The target was a response regulator from Phenylobacterium sp.

Target sequence: MTPIDSLMLATHDAVRAASQAWFAGGTGKTPSPAPGAFQPLPGTQALRVLIVEDEAIVAMSLESLIEDFGFEVCAIASTGEQAVALAASLRPDLILMDVNLIGDMDGVEAARRARKVVDARIVFVTAYGGEMLERIRATVPDSLVVAKPVMGPALLEAIERTRPQ

Starting minibinder: MTKRERRLLRRLKKQSKILQILADLISAMPDKGSEEFKSDVMYFIQLYGIFQGLLREYREARQ

Folding the sequences together gives this model.
Amino acid sequence: MTPIDSLMLATHDAVRAASQAWFAGGTGKTPSPAPGAFQPLPGTQALRVLIVEDEAIVAMSLESLIEDFGFEVCAIASTGEQAVALAASLRPDLILMDVNLIGDMDGVEAARRARKVVDARIVFVTAYGGEMLERIRATVPDSLVVAKPVMGPALLEAIERTRPQ
Amino acid sequence: MTKRERRLLRRLKKQSKILQILADLISAMPDKGSEEFKSDVMYFIQLYGIFQGLLREYREARQ
Repeated sequence: MTPIDSLMLATHDAVRAASQAWFAGGTGKTPSPAPGAFQPLPGTQALRVLIVEDEAIVAMSLESLIEDFGFEVCAIASTGEQAVALAASLRPDLILMDVNLIGDMDGVEAARRARKVVDARIVFVTAYGGEMLERIRATVPDSLVVAKPVMGPALLEAIERTRPQ
Repeated sequence: MTKRERRLLRRLKKQSKILQILADLISAMPDKGSEEFKSDVMYFIQLYGIFQGLLREYREARQ
């Protein structure tokens, strides 16, 4: 059995299990992904991305999306303090920052501190709205926000908008 | 095997593992009507779309 054959079997089993769990007797049709591949605009350089997220599924999903865009994930941090330390040592081009982090330092404060040690673009990822958006604008004014659950087209658009031009 | 084929196979293996983990989580969730369940299903569908795209690229590279 080739490596592709065994992963195809495992992947088909995963799809079958997920379908059985959520199927409610409706369409039976799997939603199509967005048209075409997720690709950055021509001339967009490969970015080195620090992901800051304490929920494993979200972190893995973000990593997959970033790699699909042709960018590099240089690290994944699960706390604000870790994010600031990794930003300083790895000097990423872009930080994907979850607002709601475990511990005393939330993502907005982590972003504020990271900006003191690295010149990185910042895209926040959040389920929140309202007052949190105002705090983000006041604290990290040239950042953008993407709502959870994070969809590839929205994330790529936000990443491209965080820079002049 | 070319460098491109090797990279695509590496990504396919990673993506397959993520899909297996997520399928197990979705199957085990007690409340199939929760916002958490719906969110995880949306991630699964998106990640499966990435897998299908990678698989298409891999097959084209081997032609």

All structures and effects on binding below were computed predictions, not measurements.

Trial 1 made the binder replacements Ser27→Gln and Gln46→Phe. Predicted binding was reduced, so the starting sequence remained the working design. The variant could not be placed reliably. Gln46, in the binder's second helix, had hydrogen-bonded to the backbone of target Val150 and Gly152, which a phenyl ring cannot do. That loss may have mattered more than changing Ser27, which only grazed the target.

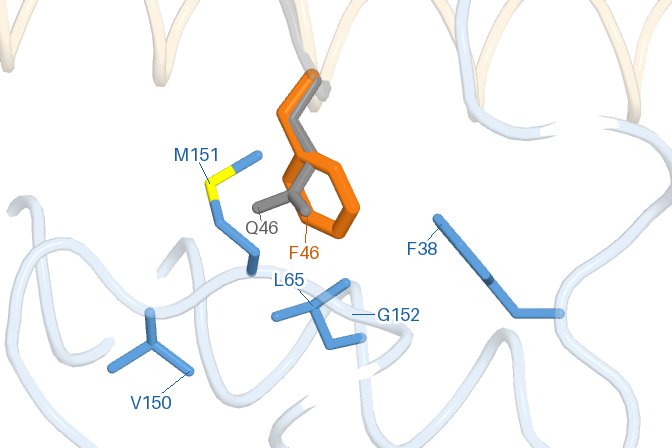
Gln46→Phe laid onto the earlier pose, with the old side chain gray, the new one orange, and target residues including Leu65, Val150 and Gly152 blue. Throughout, dashed lines are the polar contacts of just the one model drawn; the discussion ignores those that don't recur across predictions.

In trial 2, the Gln15→Ala and Phe51→Tyr variant was expected to bind more weakly than the working design. No dependable pose emerged. Alanine could not keep Gln15's hydrogen bond to target Ser64, while tyrosine added a hydroxyl where Phe51 had met target Leu7, Met8 and Thr11. Either could have been responsible.

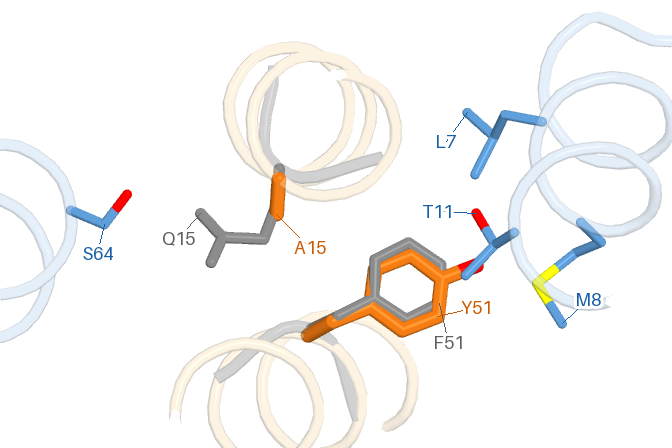
Gln15→Ala and Phe51→Tyr on the earlier pose, with target Leu7, Met8, Thr11 and Ser64.

After Ile26→Leu and Leu55→Arg in trial 3, the modelled interface was less stable, and its geometry was uncertain. Ile26 had only brushed target Ala21, whereas Leu55 had rested against target Met8, a nonpolar neighbour probably ill suited to charged arginine.

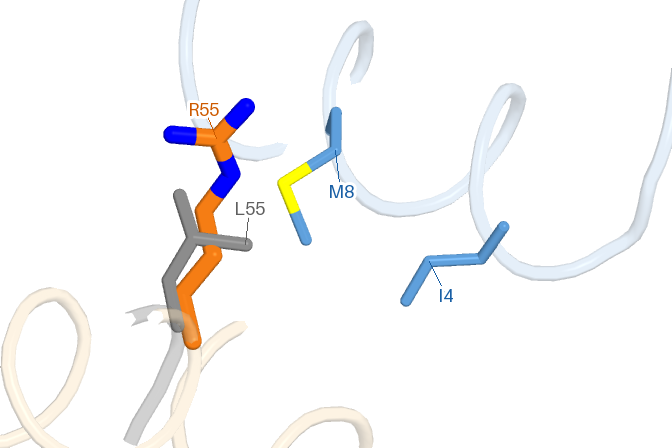
Leu55→Arg beside target Ile4 and Met8.

Once trial 4 put Glu36→Lys and Glu57→Ala into the second helix, predicted affinity was far higher, and both entered the working design. Glu36 had lacked a steady partner, but Lys36 formed a salt bridge with target Glu55. Binder Asp40 now lay against target Ile57, also near the like-charged Glu55. Reversing a charge plausibly suited this acidic neighbourhood, although position 57, without lasting contact before or after, may have helped through alanine's preference for helices.

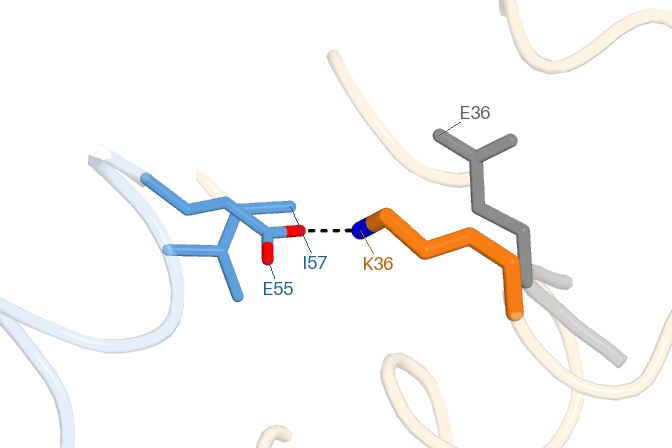
Glu36→Lys with target Glu55 and Ile57.

With Arg7→Tyr and Leu22→Thr in trial 5, computed affinity rose, and both first-helix replacements were carried forward. Tyr7 skimmed target Glu67, where arginine had made no steady contact, and Thr22 kept leucine's contact with target Ile57. Binder Asp40 was no longer close to target Glu55, perhaps easing repulsion, but the Lys36 salt bridge also vanished. The contacts did not clearly explain the gain.

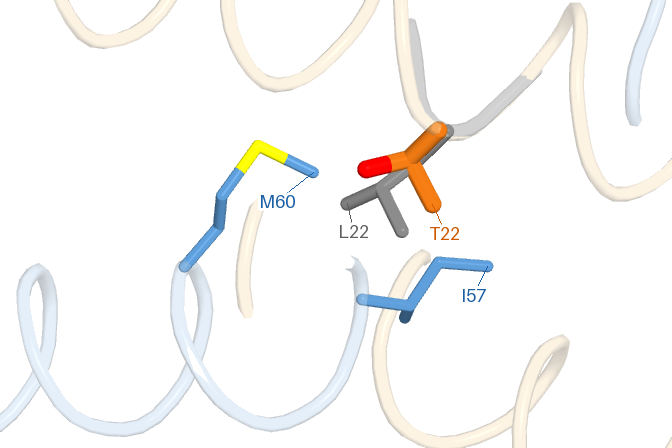
Leu22→Thr with target Ile57 and Met60.

Trial 6 combined Lys14→Leu and Gln46→Tyr. The predicted grip was far looser, with no trustworthy pose. Leucine could not reproduce Lys14's salt bridges to target Glu63 and Glu67, and tyrosine probably fitted poorly where Gln46 had bonded to the target backbone.

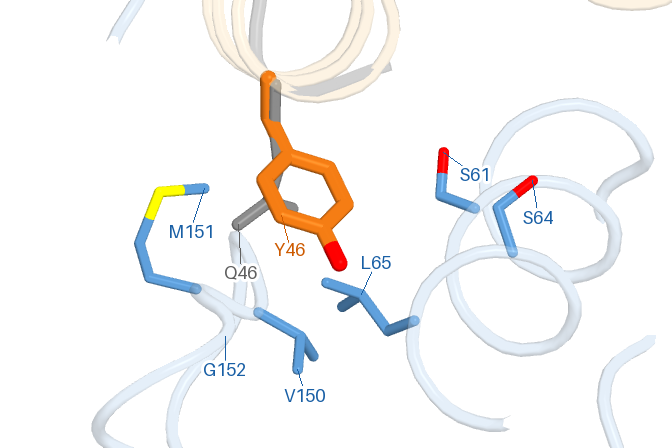
Gln46→Tyr on the earlier pose, near target Leu65, Val150, Met151 and Gly152.

Predicted binding after Lys32→Arg and Phe51→Tyr in trial 7 was about unchanged, and neither was kept. In the binder's loop, Arg32 exchanged packing against target Ala21 and Ala24 for a hydrogen bond to the Ala21 backbone. Tyr51 retained target Thr11 but left Met8. This tolerance made Gln15→Ala the likelier problem in trial 2.

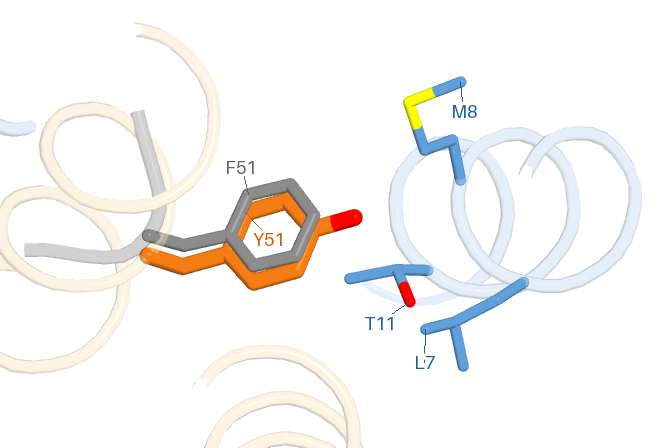
Phe51→Tyr with target Leu7, Met8 and Thr11.

The trial 8 variant, Arg11→Ile with Phe37→Asn, was expected to bind far more weakly than the working design. Its placement was unresolved. Arg11 had formed a salt bridge with target Glu67, and Phe37 had covered target Ala21 and Trp22. Losing the charge, the aromatic surface or both could have explained the drop.

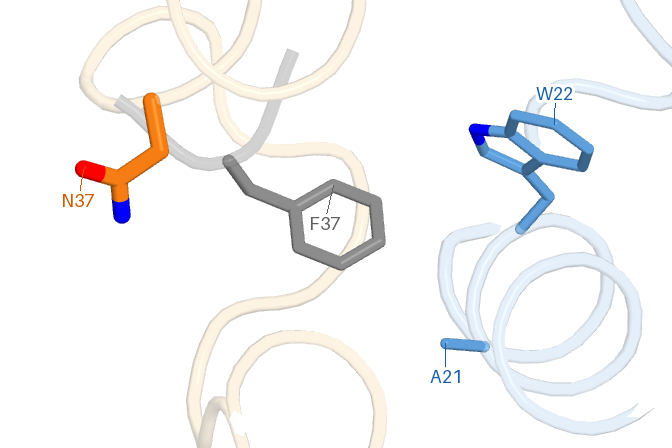
Phe37→Asn on the earlier pose, with target Ala21 and Trp22.

After Ser16→Glu and Ile45→Phe in trial 9, the modelled interface was about as stable as before, and the working design stood. Glu16 lost serine's hydrogen bond to target Thr11 but touched Ala10 as well as Leu7. Phe45 left target Trp22 and spread along the loop at Thr30, Pro31 and Pro33. Gains and losses may have cancelled.

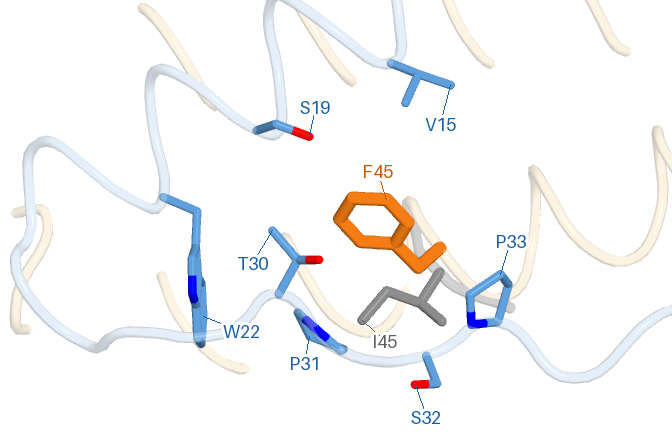
Ile45→Phe near target Trp22, Thr30, Pro31 and Pro33.

Once trial 10 introduced Ile18→Phe and Ile26→Tyr, predicted affinity was lower. Phe18 kept target Met60 and reached Glu63, while Tyr26 traded glancing contacts with target Ala21 and Ile57 for one with Trp22. Binder Ile45 lost its packing against that tryptophan. The larger rings may have disturbed the fit, though new polar contacts elsewhere left the cause unclear.

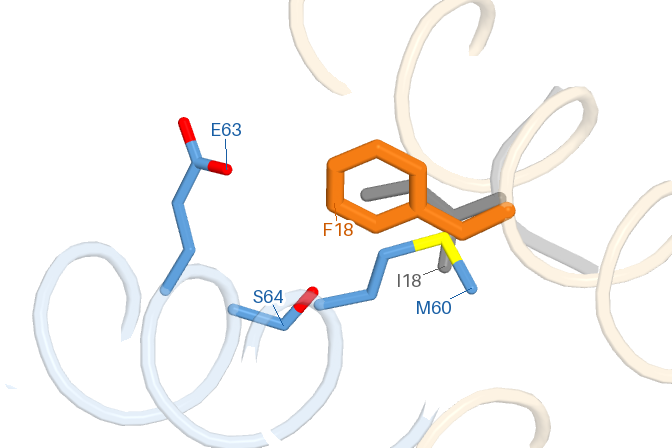
Ile18→Phe with target Met60, Glu63 and Ser64.

For Ser39→Thr and Tyr48→Leu in trial 11, computed affinity stayed roughly level, and the pair was set aside. Thr39 met target Pro149 more fully than serine had. Leu48 held target Val15 but gave up Thr11 and Pro33, suggesting that tyrosine's full reach was dispensable here.

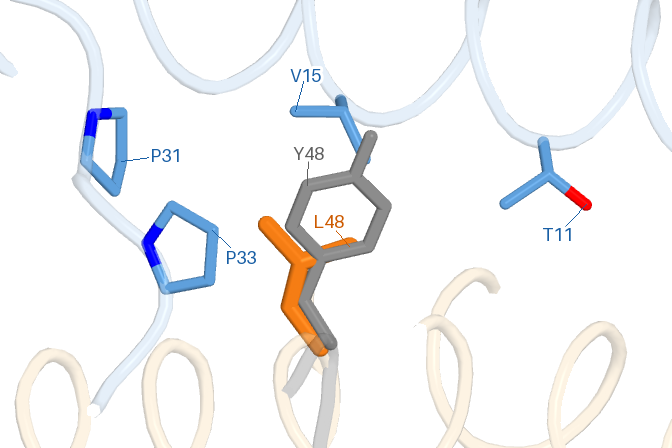
Tyr48→Leu with target Thr11, Val15, Pro31 and Pro33.

Trial 12 paired Tyr7→Val with Ile45→Met. The predicted grip was essentially no tighter or looser, so neither was adopted. Val7 lost the faint contact with target Glu67, and binder Arg11 lost its salt bridge there. Met45 stayed on target Pro31 but left Trp22, where a new contact from binder Lys38 possibly compensated.

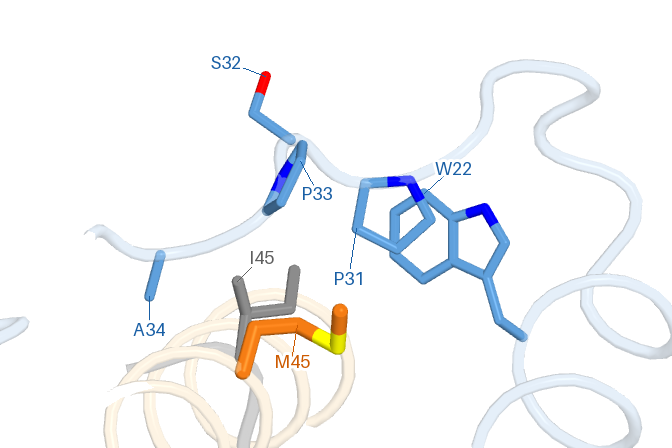
Ile45→Met near target Trp22, Pro31 and Pro33.

Predicted binding after Ile45→Phe and Phe51→Tyr in trial 13 was about unchanged, leaving the working design in place. Phe45 again moved off target Trp22 to lie along Thr30, Pro31 and Pro33, while Tyr51 swapped target Met8 for Leu7. The target loop seemed to accept different hydrophobic shapes without rewarding extra bulk.

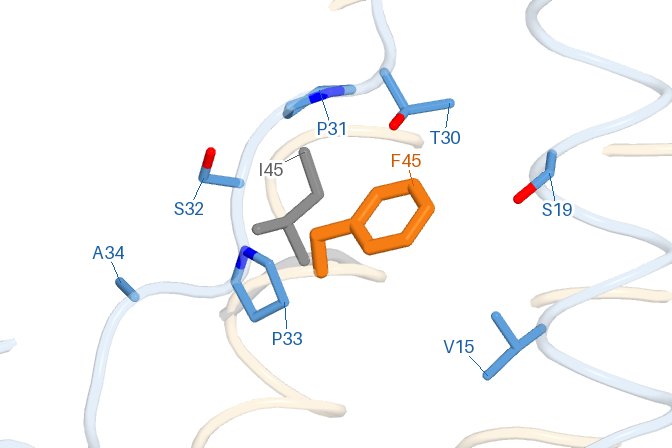
Ile45→Phe near target Val15, Thr30, Pro31 and Pro33.

In trial 14, the Gln15→Asn and Lys32→Arg variant was expected to bind far more weakly. Asn15 still hydrogen-bonded to target Ser64, and Arg32 bonded to the backbone of target Ala21, but binder Ile21 and Asp40 came off target Met60 and Ile57, respectively. Since Arg32 had been tolerated in trial 7, suspicion fell on the shorter asparagine, which may have kept its bond at the expense of packing.

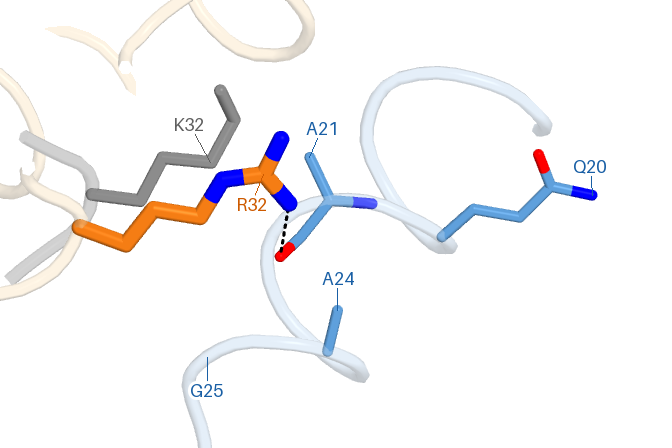
Lys32→Arg with target Gln20, Ala21, Ala24 and Gly25.

After Lys13→Ile and Gln52→Met in trial 15, the modelled interface was about equally stable, and neither was retained. Ile13 sat against target Leu7, which lysine had only grazed, and Met52 lost a marginal contact with target Pro33. Both positions appeared peripheral.

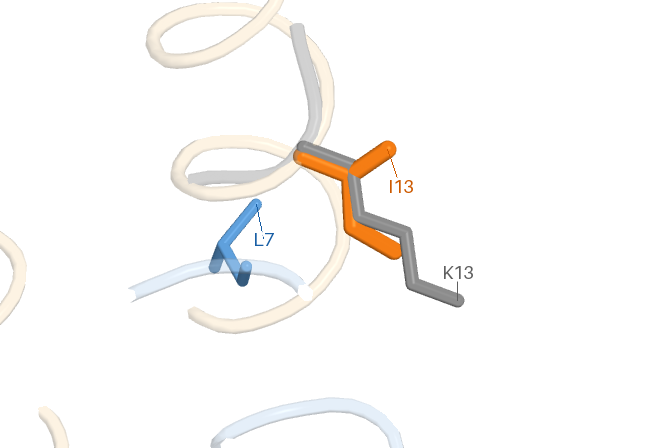
Lys13→Ile beside target Leu7.

Once trial 16 introduced Asp24→Asn and Ser27→Gln, predicted affinity was much the same, and the working design stayed. Position 24 still had no steady partner, while the longer Gln27 settled against target Ala17. Its acceptance here pointed toward Gln46→Phe as the liability in trial 1.

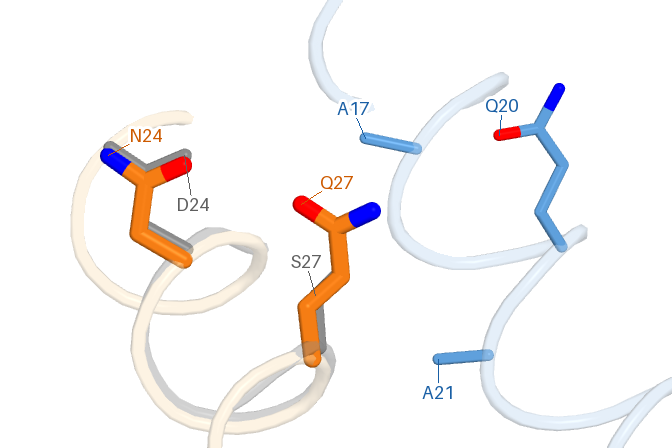
Asp24→Asn and Ser27→Gln with target Ala17, Gln20 and Ala21.

For Gln20→Leu and Tyr48→Lys in trial 17, computed affinity held about level, and the pair was not kept. Leu20, like glutamine, only skimmed target Ala14. Lys48 lost target Thr11 and Pro33 but preserved the Val15 contact, presumably through the nonpolar stretch of its side chain.

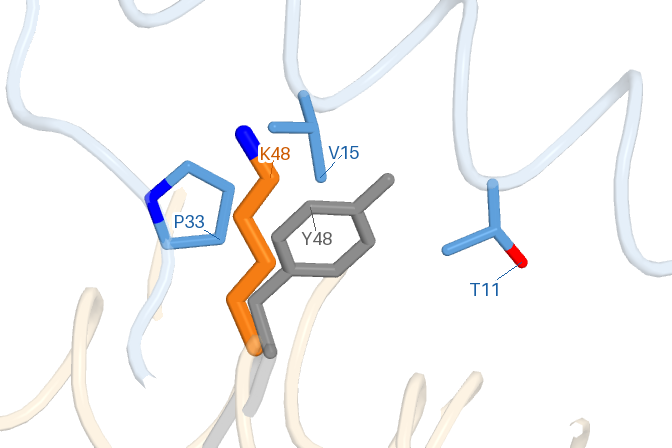
Tyr48→Lys with target Thr11, Val15 and Pro33.

With Leu47→Val and Phe51→Tyr in trial 18, the predicted grip was about as tight as before, and neither was carried forward. The smaller Val47 still reached target Ser61, and Tyr51 kept target Thr11 while losing Met8. These conservative replacements apparently preserved enough packing.

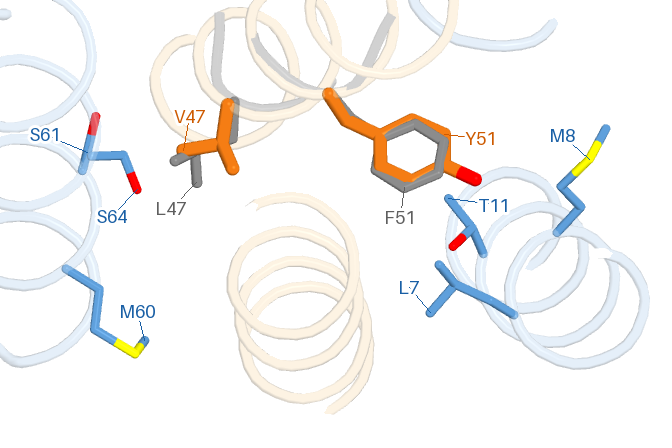
Leu47→Val and Phe51→Tyr near target Met8, Thr11 and Ser61.

Predicted binding after Ala23→Met and Phe51→Thr in trial 19 was about unchanged, so both were left out. Met23 kept alanine's contact with target Ala14. Thr51 lost the ring's contacts with target Met8 and Thr11, and binder Ser16 lost its hydrogen bond, suggesting that this patch contributed modestly unless methionine compensated.

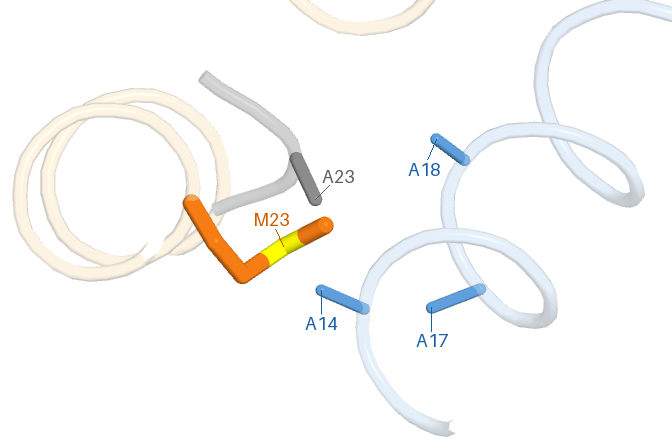
Ala23→Met with target Ala14, Ala17 and Ala18.

The best design overall came from trial 5 and carried Arg7→Tyr, Leu22→Thr, Glu36→Lys and Glu57→Ala. It was predicted to bind far better than the start, with a confidently modelled interface.

Final sequence: MTKRERYLLRRLKKQSKILQITADLISAMPDKGSEKFKSDVMYFIQLYGIFQGLLRAYREARQ

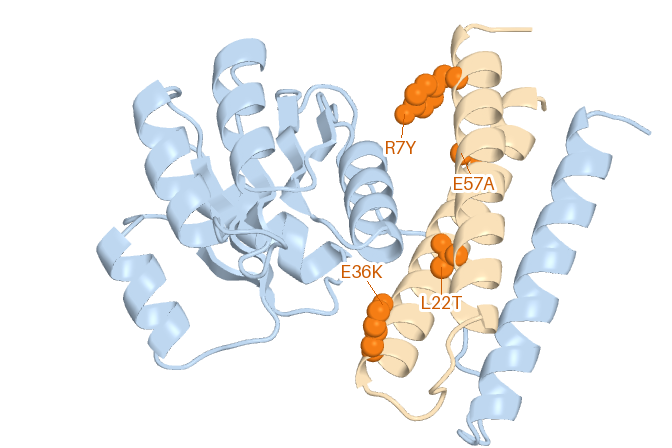
The final complex, with the target pale blue, the binder pale orange and the side chains that differ from the start as orange spheres.

The predictions favored a binder that met the target's acidic residues with positive charge: Arg11 and Lys14 by target Glu63 and Glu67, and lysine rather than glutamate at 36 near target Glu55, although that salt bridge came and went. They also favored glutamine at 15 for target Ser64 and at 46 for the target backbone at Val150 and Gly152. Nonpolar packing surrounded these bonds, with Ile18 and Ile21 on target Met60, and Phe37, Val41 and Ile45 around target Trp22. Binder Tyr43, never varied, lay against target Ile57, Val58 and Pro149 and hydrogen-bonded to the Val150 backbone.

Binder position 45 accepted several hydrophobic side chains, and 48 and 51 tolerated wider changes. The predictions argued against shortening Gln15, placing aromatic rings at 46 or at 18 and 26 together, removing the charges at 11 and 14, and putting polar or charged residues at 37 or 55. Because the replacements came in pairs, each of these single-position preferences remained an inference.